The target was a CRM domain-containing protein from Archaea. Its binding site combined an acidic helix face, a short strand and neighboring loops that offered both backbone and hydrophobic side chains.

Target sequence: MAKDRFTPITVRIGKDGITDSVVSELSDQLSKRGLVKAKANRGMLNGSSERTDAFEGLADATGSLLVHSRGNIAVFWSGRS

The starting antibody Fv: VH: QVQLVQSGAEVKKPGSSVKVSCKASGGTSRIRRISWVRQAPGQGLEWMGWIRLSSGTPNYAQKFQGRVIITADESSNTAYMELNSLKSEDTAVYYCAKTTFTPGSSEGGFGFWTITIWGQGTMVTVSS VL: DIVLTQTPLSLPVSLGDQASISCRSSQSFVDSSGDSFFHWYLQKPGQSPKLLIYKTSERYSGVPDRFSGSGSGTDFTLKISRVEAEDLGVYFCSQVYYSNTYTFGAGTKLELK

Predicted starting complex, target first:
């Protein structure tokens, strides 16, 4: 989506991984903005398959759509226009 | 709430194949992964494999590698499991199941996908 | 592969009893935080399995608080503080490990004396 290039990173996935607190933070932001960009910290996820599994998991846990991902960055959409 | 509806019971001869469908409907949750699990009469549960609907990428249990083919049609929210070279010991109820991501605790972890909602099952009987 | 061994295979009870079911895995598997992705399912006669407990001790939505899970390492336990008629059926333990691979115990049949 063209809008995802201008969305700032507002959720970071740290050394603790994908936890309930990360899910809650992303959910809160999606309720406010609809479109949220997250970044996994370097070295946390190795390989594109692991990154995709983790980002898909985060979309599942928040009830959102994974609309774009590249490297350690993913963009999530609430599904509401 | 999501429901998984499977195709009807089948009677097959040894050496043939069976293909079971699993359609997800209802609810607002996107179905992202479907697992297949079977249960022989009077016995326990045996995981066969899963598929990621978005990419059609399967992952198979080693026991079924080479005999099972799991596919999906994301546009219709339907997964399929095909088991080839059937034998009498393949007589079982075959379940599809939705998996849901289970995040790690507040103390960390990567989380895993948990089997949460099961279809009604499809009885496949293999007899001569 | 990880093998799960459930004991007992049959557990006769009276209604109101406390019940305890054990599951032992052939090897320990935990994530970086020490969490085990150990789950419990109940299959009532003629029905599909239903999730009761996930991640060792978390009750799934709608599961009564008389169900509790515990354990670590290779040893896991499901307890029912006060058995009701709706709790009868076969209980399966399950573990998720590498590449989201799943294994199940052989089951424990909870039945009336």
């Amino acid at each position: 989506m063209a809008k995802d290039r201008f969305t700032p990173i507002t959720v970071r996935i740290g050394k603790d991984g994908i936890t309930d607190s990360v899910v809650s933070e992303l959910s809160d932001q999606l309720s406010k903005r609809g479109l949220v960009k997250a970044k996994a910290n370097r070295g946390m996820l190795n390989g594109s398959s692991e990154r995709t599994d983790a980002f898909e998991g985060l979309a599942d846990a928040t009830g959102s759509l994974l609309v774009h991902s590249r490297g350690n960055i993913a963009v999530f959409w609430s599904g509401r226009s | 709430q999501v429901q998984l509806v499977q195709s009807g019971a089948e009677v097959k001869k040894p050496g043939s194949s069976v293909k079971v469908s699993c359609k997800a409907s209802g609810g607002t949750s996107r179905i992202r992964r479907i697992s297949w699990v079977r249960q022989a009469p009077g016995q326990g549960l045996e995981w066969m494999g899963w598929i990621r609907l978005s990419s059609g990428t399967p992952n198979y249990a080693q026991k079924f590698q080479g005999r099972v083919i799991i596919t999906a049609d994301e546009s219709s929210n339907t997964a399929y499991m095909e088991l080839n070279s059937l034998k009498s010991e393949d007589t079982a109820v075959y379940y599809c199941a939705k998996t849901t991501f289970t995040p790690g605790s507040s103390e960390g972890g990567f989380g895993f996908w948990t089997i949460t909602i099961w279809g009604q099952g499809t009885m496949v009987t293999v007899s001569s | 592969d990880i093998v799960l061994t459930q004991t007992p295979l049959s557990l006769p009870v009276s209604l109101g009893d406390q019940a305890s079911i054990s599951c032992r895995s052939s090897q320990s598997f935990v994530d970086s935080s020490g969490d085990s992705f150990f789950h419990w399912y109940l299959q009532k006669p003629g029905q599909s399995p239903k999730l009761l407990i996930y991640k060792t001790s978390e009750r799934y939505s709608g599961v009564p608080d008389r169900f509790s899970g515990s354990g670590s390492g290779t040893d896991f336990t499901l307890k029912i503080s006060r058995v009701e008629a709706e709790d009868l059926g076969v209980y399966f333990c399950s573990q998720v490990y590498y590449s989201n691979t799943y294994t199940f115990g052989a089951g424990t049949k909870l039945e009336l004396k």

All structures and binding effects here are computed estimates that would take experiments to confirm. Residues are numbered sequentially along each chain, rather than by an antibody scheme.

At the start, arginines in the first and second heavy-chain binding loops paired with target D53, E56 and D60. The long third loop, CDR-H3, laid aromatic rings against that same helix and hydrogen-bonded to the backbone of target D16, I18 and D20. Each variant was built on the working design, the best so far, and compared with it.

The first variant swapped P to A at heavy-chain position 103, and predicted binding was essentially unchanged. Proline had rested against target I18, T19 and V23, while alanine reached only T19, suggesting that the extra packing mattered little. The working design kept proline.

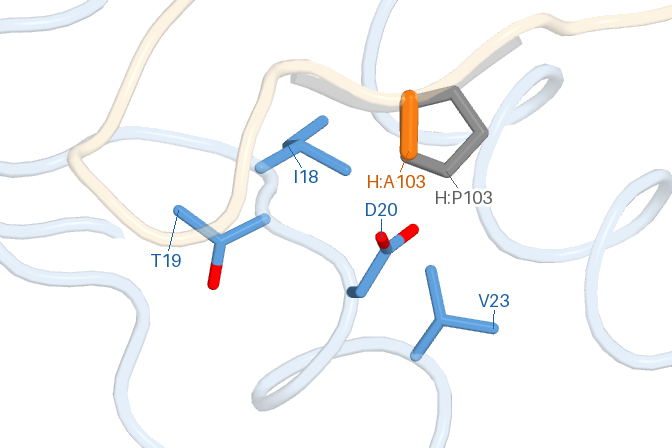
P to A at heavy-chain position 103 near target I18, T19, D20 and V23, with the old side chain gray, the new one orange and the target blue. In every panel, a dashed line is a polar contact in that particular model; a bond that most other predictions lack is treated as absent in the text.

With R to I at heavy-chain position 30 and G to T at 104, the modelled interaction got stronger. Isoleucine lay against target L65 as arginine had, plausibly a better match for a hydrophobic neighbor. Threonine kept glycine's backbone hydrogen bonds to target I18 and D20 and added packing on T19. Either could have helped, and both entered the working design.

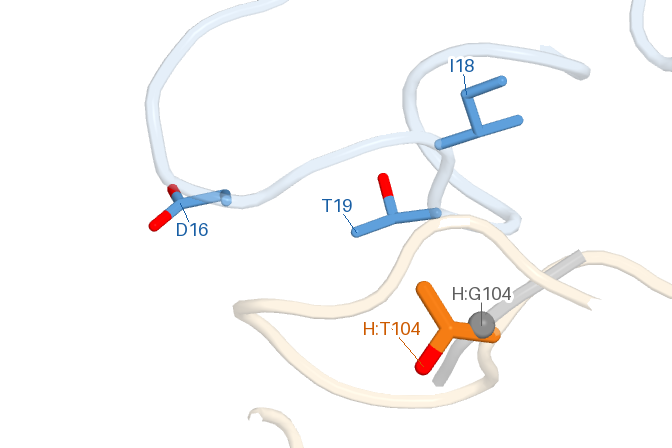
G to T at heavy-chain position 104, beside target D16, I18 and T19.

Swapping F to I at heavy-chain position 101 was computed to be strongly unfavorable. Phenylalanine had nestled against target I18, G57 and D60, with a backbone hydrogen bond to D60. The variant could not be placed reliably on the target, so its contacts were unknown. A flat ring may fit over a helix glycine better than a branched side chain does. Phenylalanine stayed.

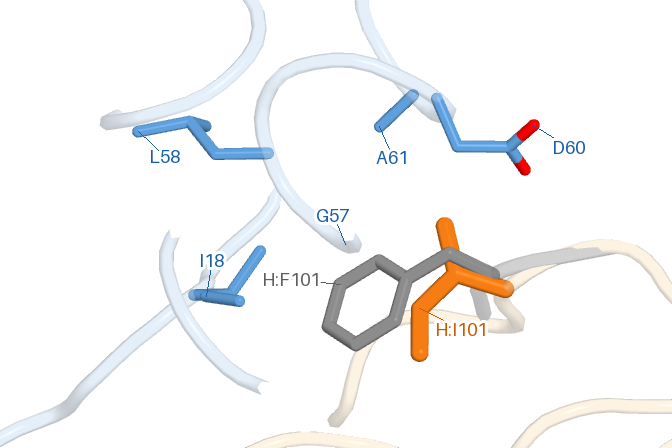
F to I at heavy-chain position 101, among target I18, G57, L58, D60 and A61.

Next came I to M at heavy-chain position 30 and T to I at 104, with a neutral predicted effect. Methionine still leaned on target L65. Isoleucine preserved the backbone bonds and extended its packing from target T19 to I18, to no evident benefit. Neither swap was kept.

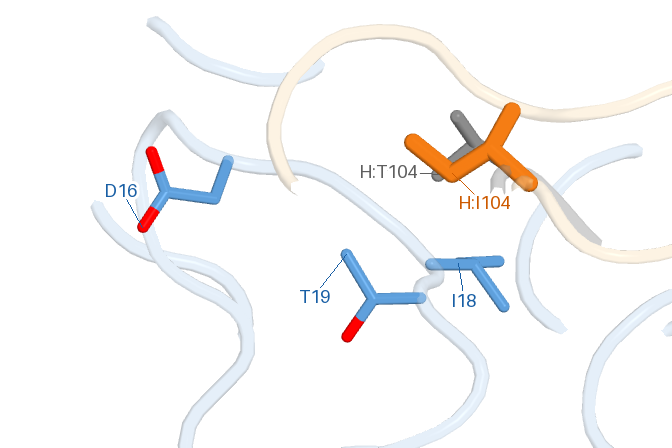
T to I at heavy-chain position 104, beside target D16, I18 and T19.

Predicted binding was stronger after T to N at heavy-chain position 104 and F to L at 110. Asparagine held the backbone bonds but gave up packing on target T19. Phenylalanine had touched target G17, M44 and L45, whereas leucine met I18, L45 and E50. Leucine may have fitted this largely hydrophobic patch better, though its share of the gain was not isolated. Both swaps were carried forward.

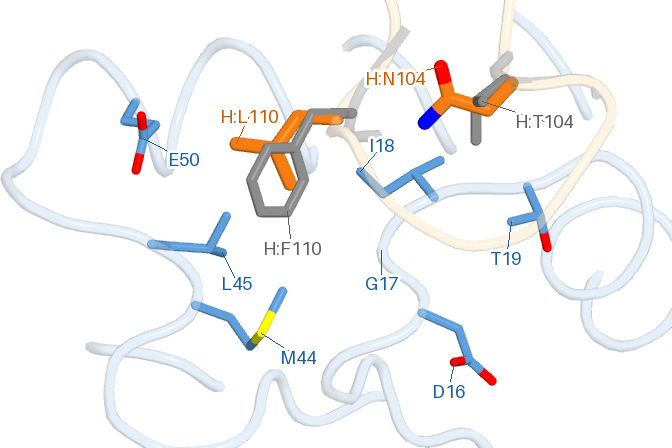
T to N at heavy-chain position 104 and F to L at 110, with target residues including I18, T19, M44, L45 and E50.

Pairing N to L at heavy-chain position 104 with W to H at 113 made the modelled interaction much weaker. Leucine retained the backbone bonds. Tryptophan, however, had covered target E56, G57 and D60, and the smaller histidine only grazed D53 and G57. Losing that broad cover was the likelier cause, and the pair was dropped.

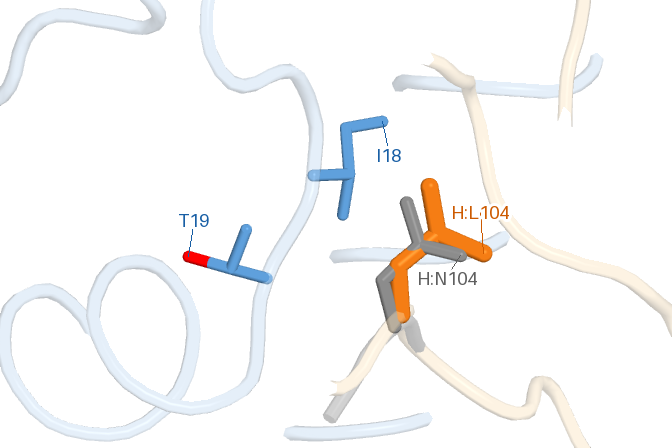
N to L at heavy-chain position 104, beside target I18 and T19.

For R to Y at heavy-chain position 32, the predicted effect was strongly positive. Arginine had formed a salt bridge with target D60, packed on A59 and D60, and bonded to the backbone of A59 and S64. Tyrosine spread across E56, A59 and D60 and bonded to the backbone of S64 and L66. Its ring and hydroxyl seemed well suited to covering the helix while reaching the strand.

The neighbors also rearranged. Heavy-chain K98 took up a salt bridge with target D60, heavy-chain R52 bonded to target S49, and heavy-chain R33 and R52 let go of target E56. Even on an acidic surface, then, a positive charge was not always the favored choice. Tyrosine joined the working design.

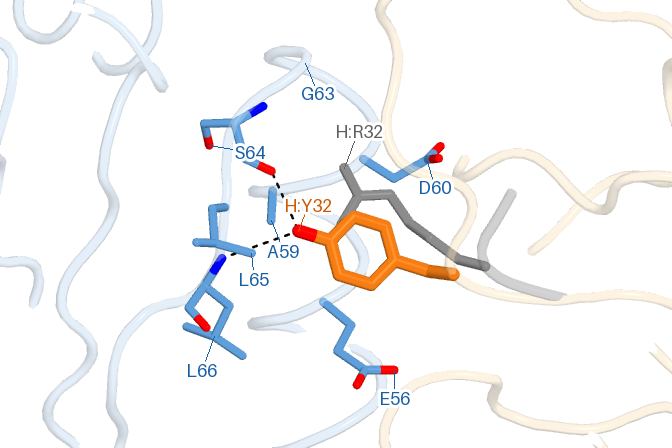
R to Y at heavy-chain position 32, with target residues including E56, A59, D60, S64 and L66.

Swapping G to N at heavy-chain position 108 and G to R at 109 left predicted binding weaker. Asparagine lost glycine's backbone bond to target D16 and merely brushed the nearby loops, while arginine kept the backbone bond to target I18. Heavy-chain R52 regained its salt bridge with target E56, but both glycines stayed. Their small size and flexibility may have let the backbones approach closely.

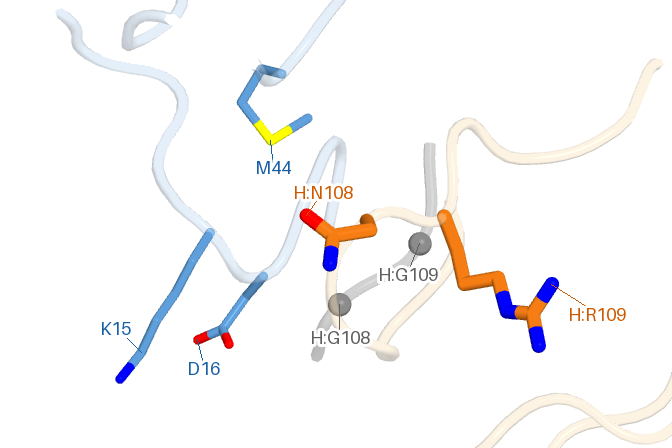
G to N at heavy-chain position 108 and G to R at 109, near target K15, D16 and M44.

The combination of R to P at heavy-chain position 33 and G to F at 108 was computed to be highly unfavorable. Arginine had paired with target D53, and glycine had bonded to the backbone of target D16. No trustworthy binding arrangement emerged for the variant. Lost charge, proline's rigidity or phenylalanine's bulk could each have been responsible, and neither swap was retained.

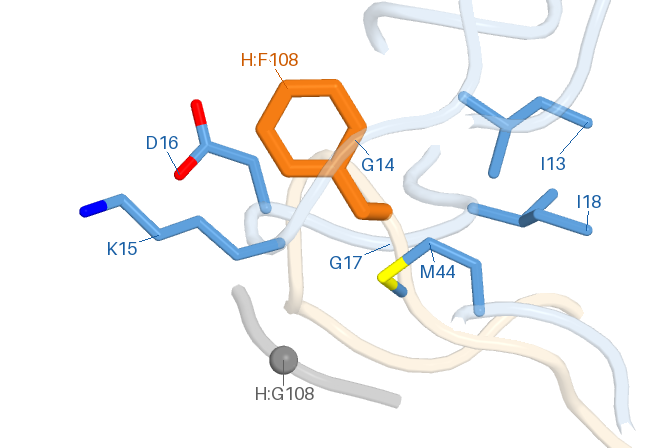
G to F at heavy-chain position 108, laid onto the earlier design's pose, near target K15, D16, G17, I18 and M44.

Another variant combined E to K at heavy-chain position 107, G to L at 109 and W to L at 113, and predicted binding was far weaker. Lysine removed a like-charge clash with target D16, but neither leucine held a steady contact. The backbone bond from position 109 to target I18 disappeared, as did tryptophan's cover of the helix and heavy-chain F101's hold on target D60. These losses probably outweighed the contacts gained elsewhere, and the working design stood.

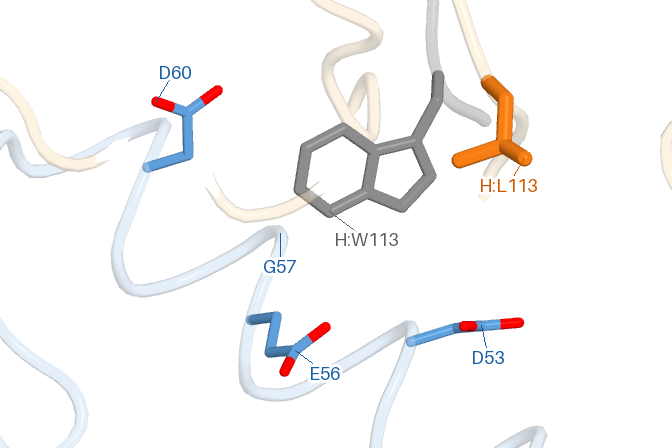
W to L at heavy-chain position 113, facing target D53, E56, G57 and D60.

The predicted effect of T to I at heavy-chain position 100 with F to W at 101 was sharply negative. Position 100 hardly reached target D60 in either form. Tryptophan kept the backbone bond to D60 and packed on target I18, G57 and A61, but heavy-chain K98 lost its salt bridge and heavy-chain P103 lost some packing. The bigger ring may have displaced the loop. Both swaps were discarded.

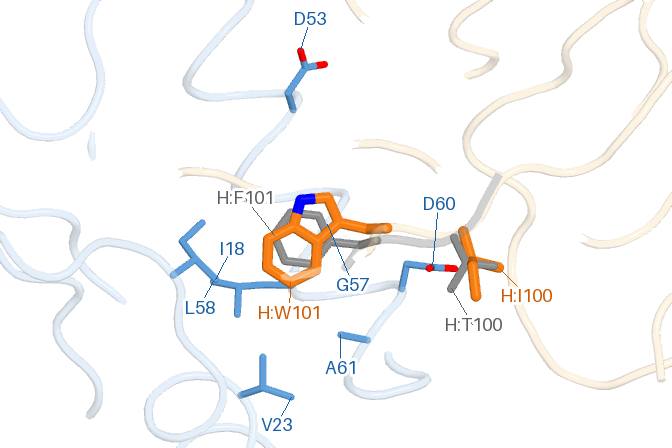
T to I at heavy-chain position 100 and F to W at 101, with target residues including I18, G57, D60 and A61.

With P to T at heavy-chain position 58, T to S at 100 and N to T at 104, the modelled interaction got stronger. Position 58 had no lasting target contact, and position 100 still only skimmed target D60. Threonine at 104 added a side-chain hydrogen bond to the backbone of target I18, and heavy-chain S105 gained one to target D20. This polar network offered a plausible explanation, although the swaps were not separated. All three entered the working design.

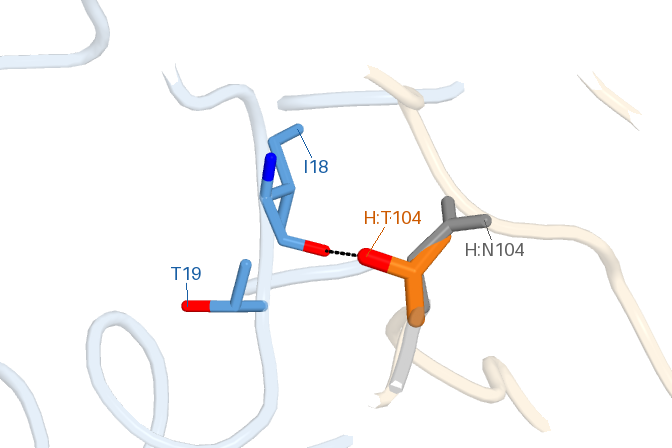
N to T at heavy-chain position 104, beside target I18 and T19.

Predicted binding became much weaker with F to A at heavy-chain position 101 and E to K at 107. Alanine kept the backbone bond to target D60 but no longer reached I18, and heavy-chain R52 shifted from target S49 toward E56. Lysine again relieved the repulsion with target D16. The missing ring was the more plausible cause, and neither swap was adopted.

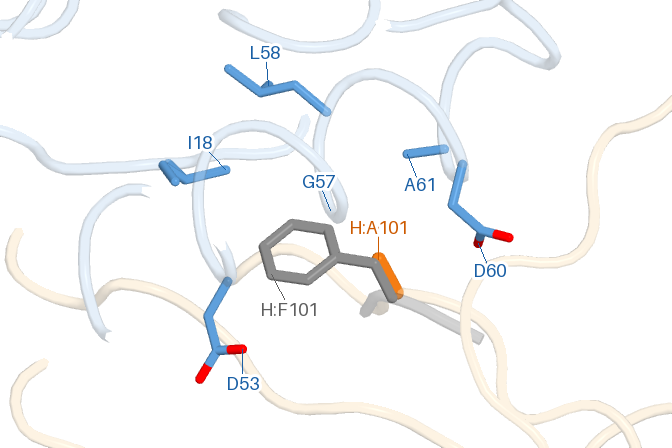
F to A at heavy-chain position 101, with target residues including I18, G57, D60 and A61.

Swapping I to T at heavy-chain position 30, R to P at 33 and E to G at 107 had a large negative predicted effect. Glycine gained a backbone bond to target D16, but threonine left target L65 and proline lost the salt bridge to target D53. Heavy-chain Y32 also lost its packing on the helix, suggesting that the whole first loop had been disturbed. The variant was set aside.

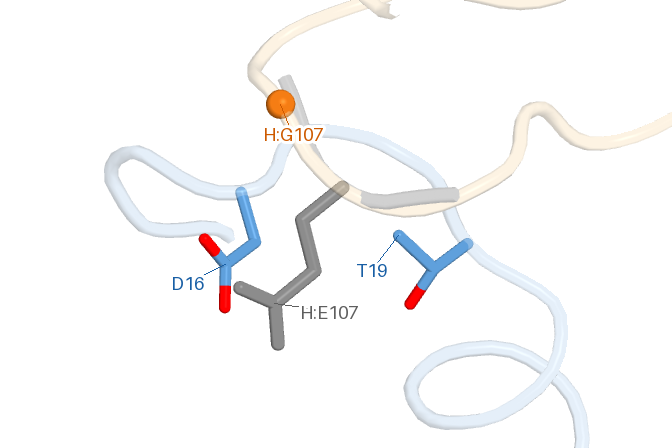
E to G at heavy-chain position 107, near target D16 and T19.

Changing S to N at heavy-chain position 54, K to N at 98 and T to R at 104 was computed to be very unfavorable. Position 54 still bonded to target E56, but position 98 lost its salt bridge to target D60. Arginine kept the backbone bonds at 104 without threonine's additional bond to target I18, and heavy-chain R52 released target S49. Any of these losses could have contributed, and the working design was unchanged.

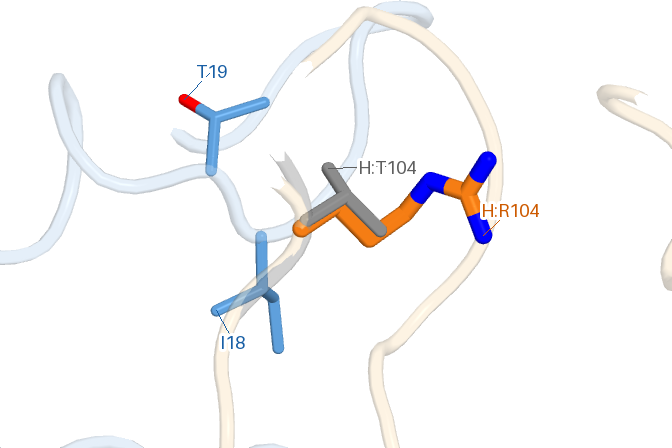
T to R at heavy-chain position 104, beside target I18 and T19.

The best design overall was the working design set by the twelfth variant: VH: QVQLVQSGAEVKKPGSSVKVSCKASGGTSIIYRISWVRQAPGQGLEWMGWIRLSSGTTNYAQKFQGRVIITADESSNTAYMELNSLKSEDTAVYYCAKTSFTPTSSEGGLGFWTITIWGQGTMVTVSS VL: DIVLTQTPLSLPVSLGDQASISCRSSQSFVDSSGDSFFHWYLQKPGQSPKLLIYKTSERYSGVPDRFSGSGSGTDFTLKISRVEAEDLGVYFCSQVYYSNTYTFGAGTKLELK

It differed from the start at heavy-chain I30, Y32, T58, S100, T104 and L110, and its predicted binding was much stronger, with a confidently modelled interface. The unedited light chain contributed a salt bridge from its K55 to target D20.

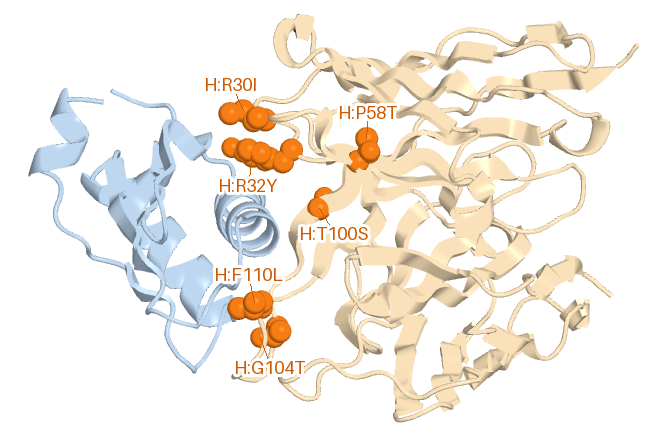
The final complex, with the target pale blue, the binder pale orange and the side chains that differ from the start as orange spheres.

Taken together, the predictions favored aromatic cover over the target's acidic helix. The clearest evidence came from single swaps, which supported tyrosine at heavy-chain position 32, spanning helix and strand, and phenylalanine at 101, against target I18 and G57. Combined swaps also pointed to keeping tryptophan at 113. Around these rings, the favored design placed heavy-chain R33 and R52 by target D53, heavy-chain K98 by target D60, and aliphatic side chains at heavy-chain 30 and 110 against target L65 and L45.

Along the target's D16 to D20 loop, the models favored backbone pairing, with glycines at heavy-chain 108 and 109 and a small polar side chain such as threonine at 104. The changes they argued against, mostly seen in combination, were resizing the ring at 101, shrinking 113, adding bulk to those glycines, placing proline at 33 and removing the charge at 98.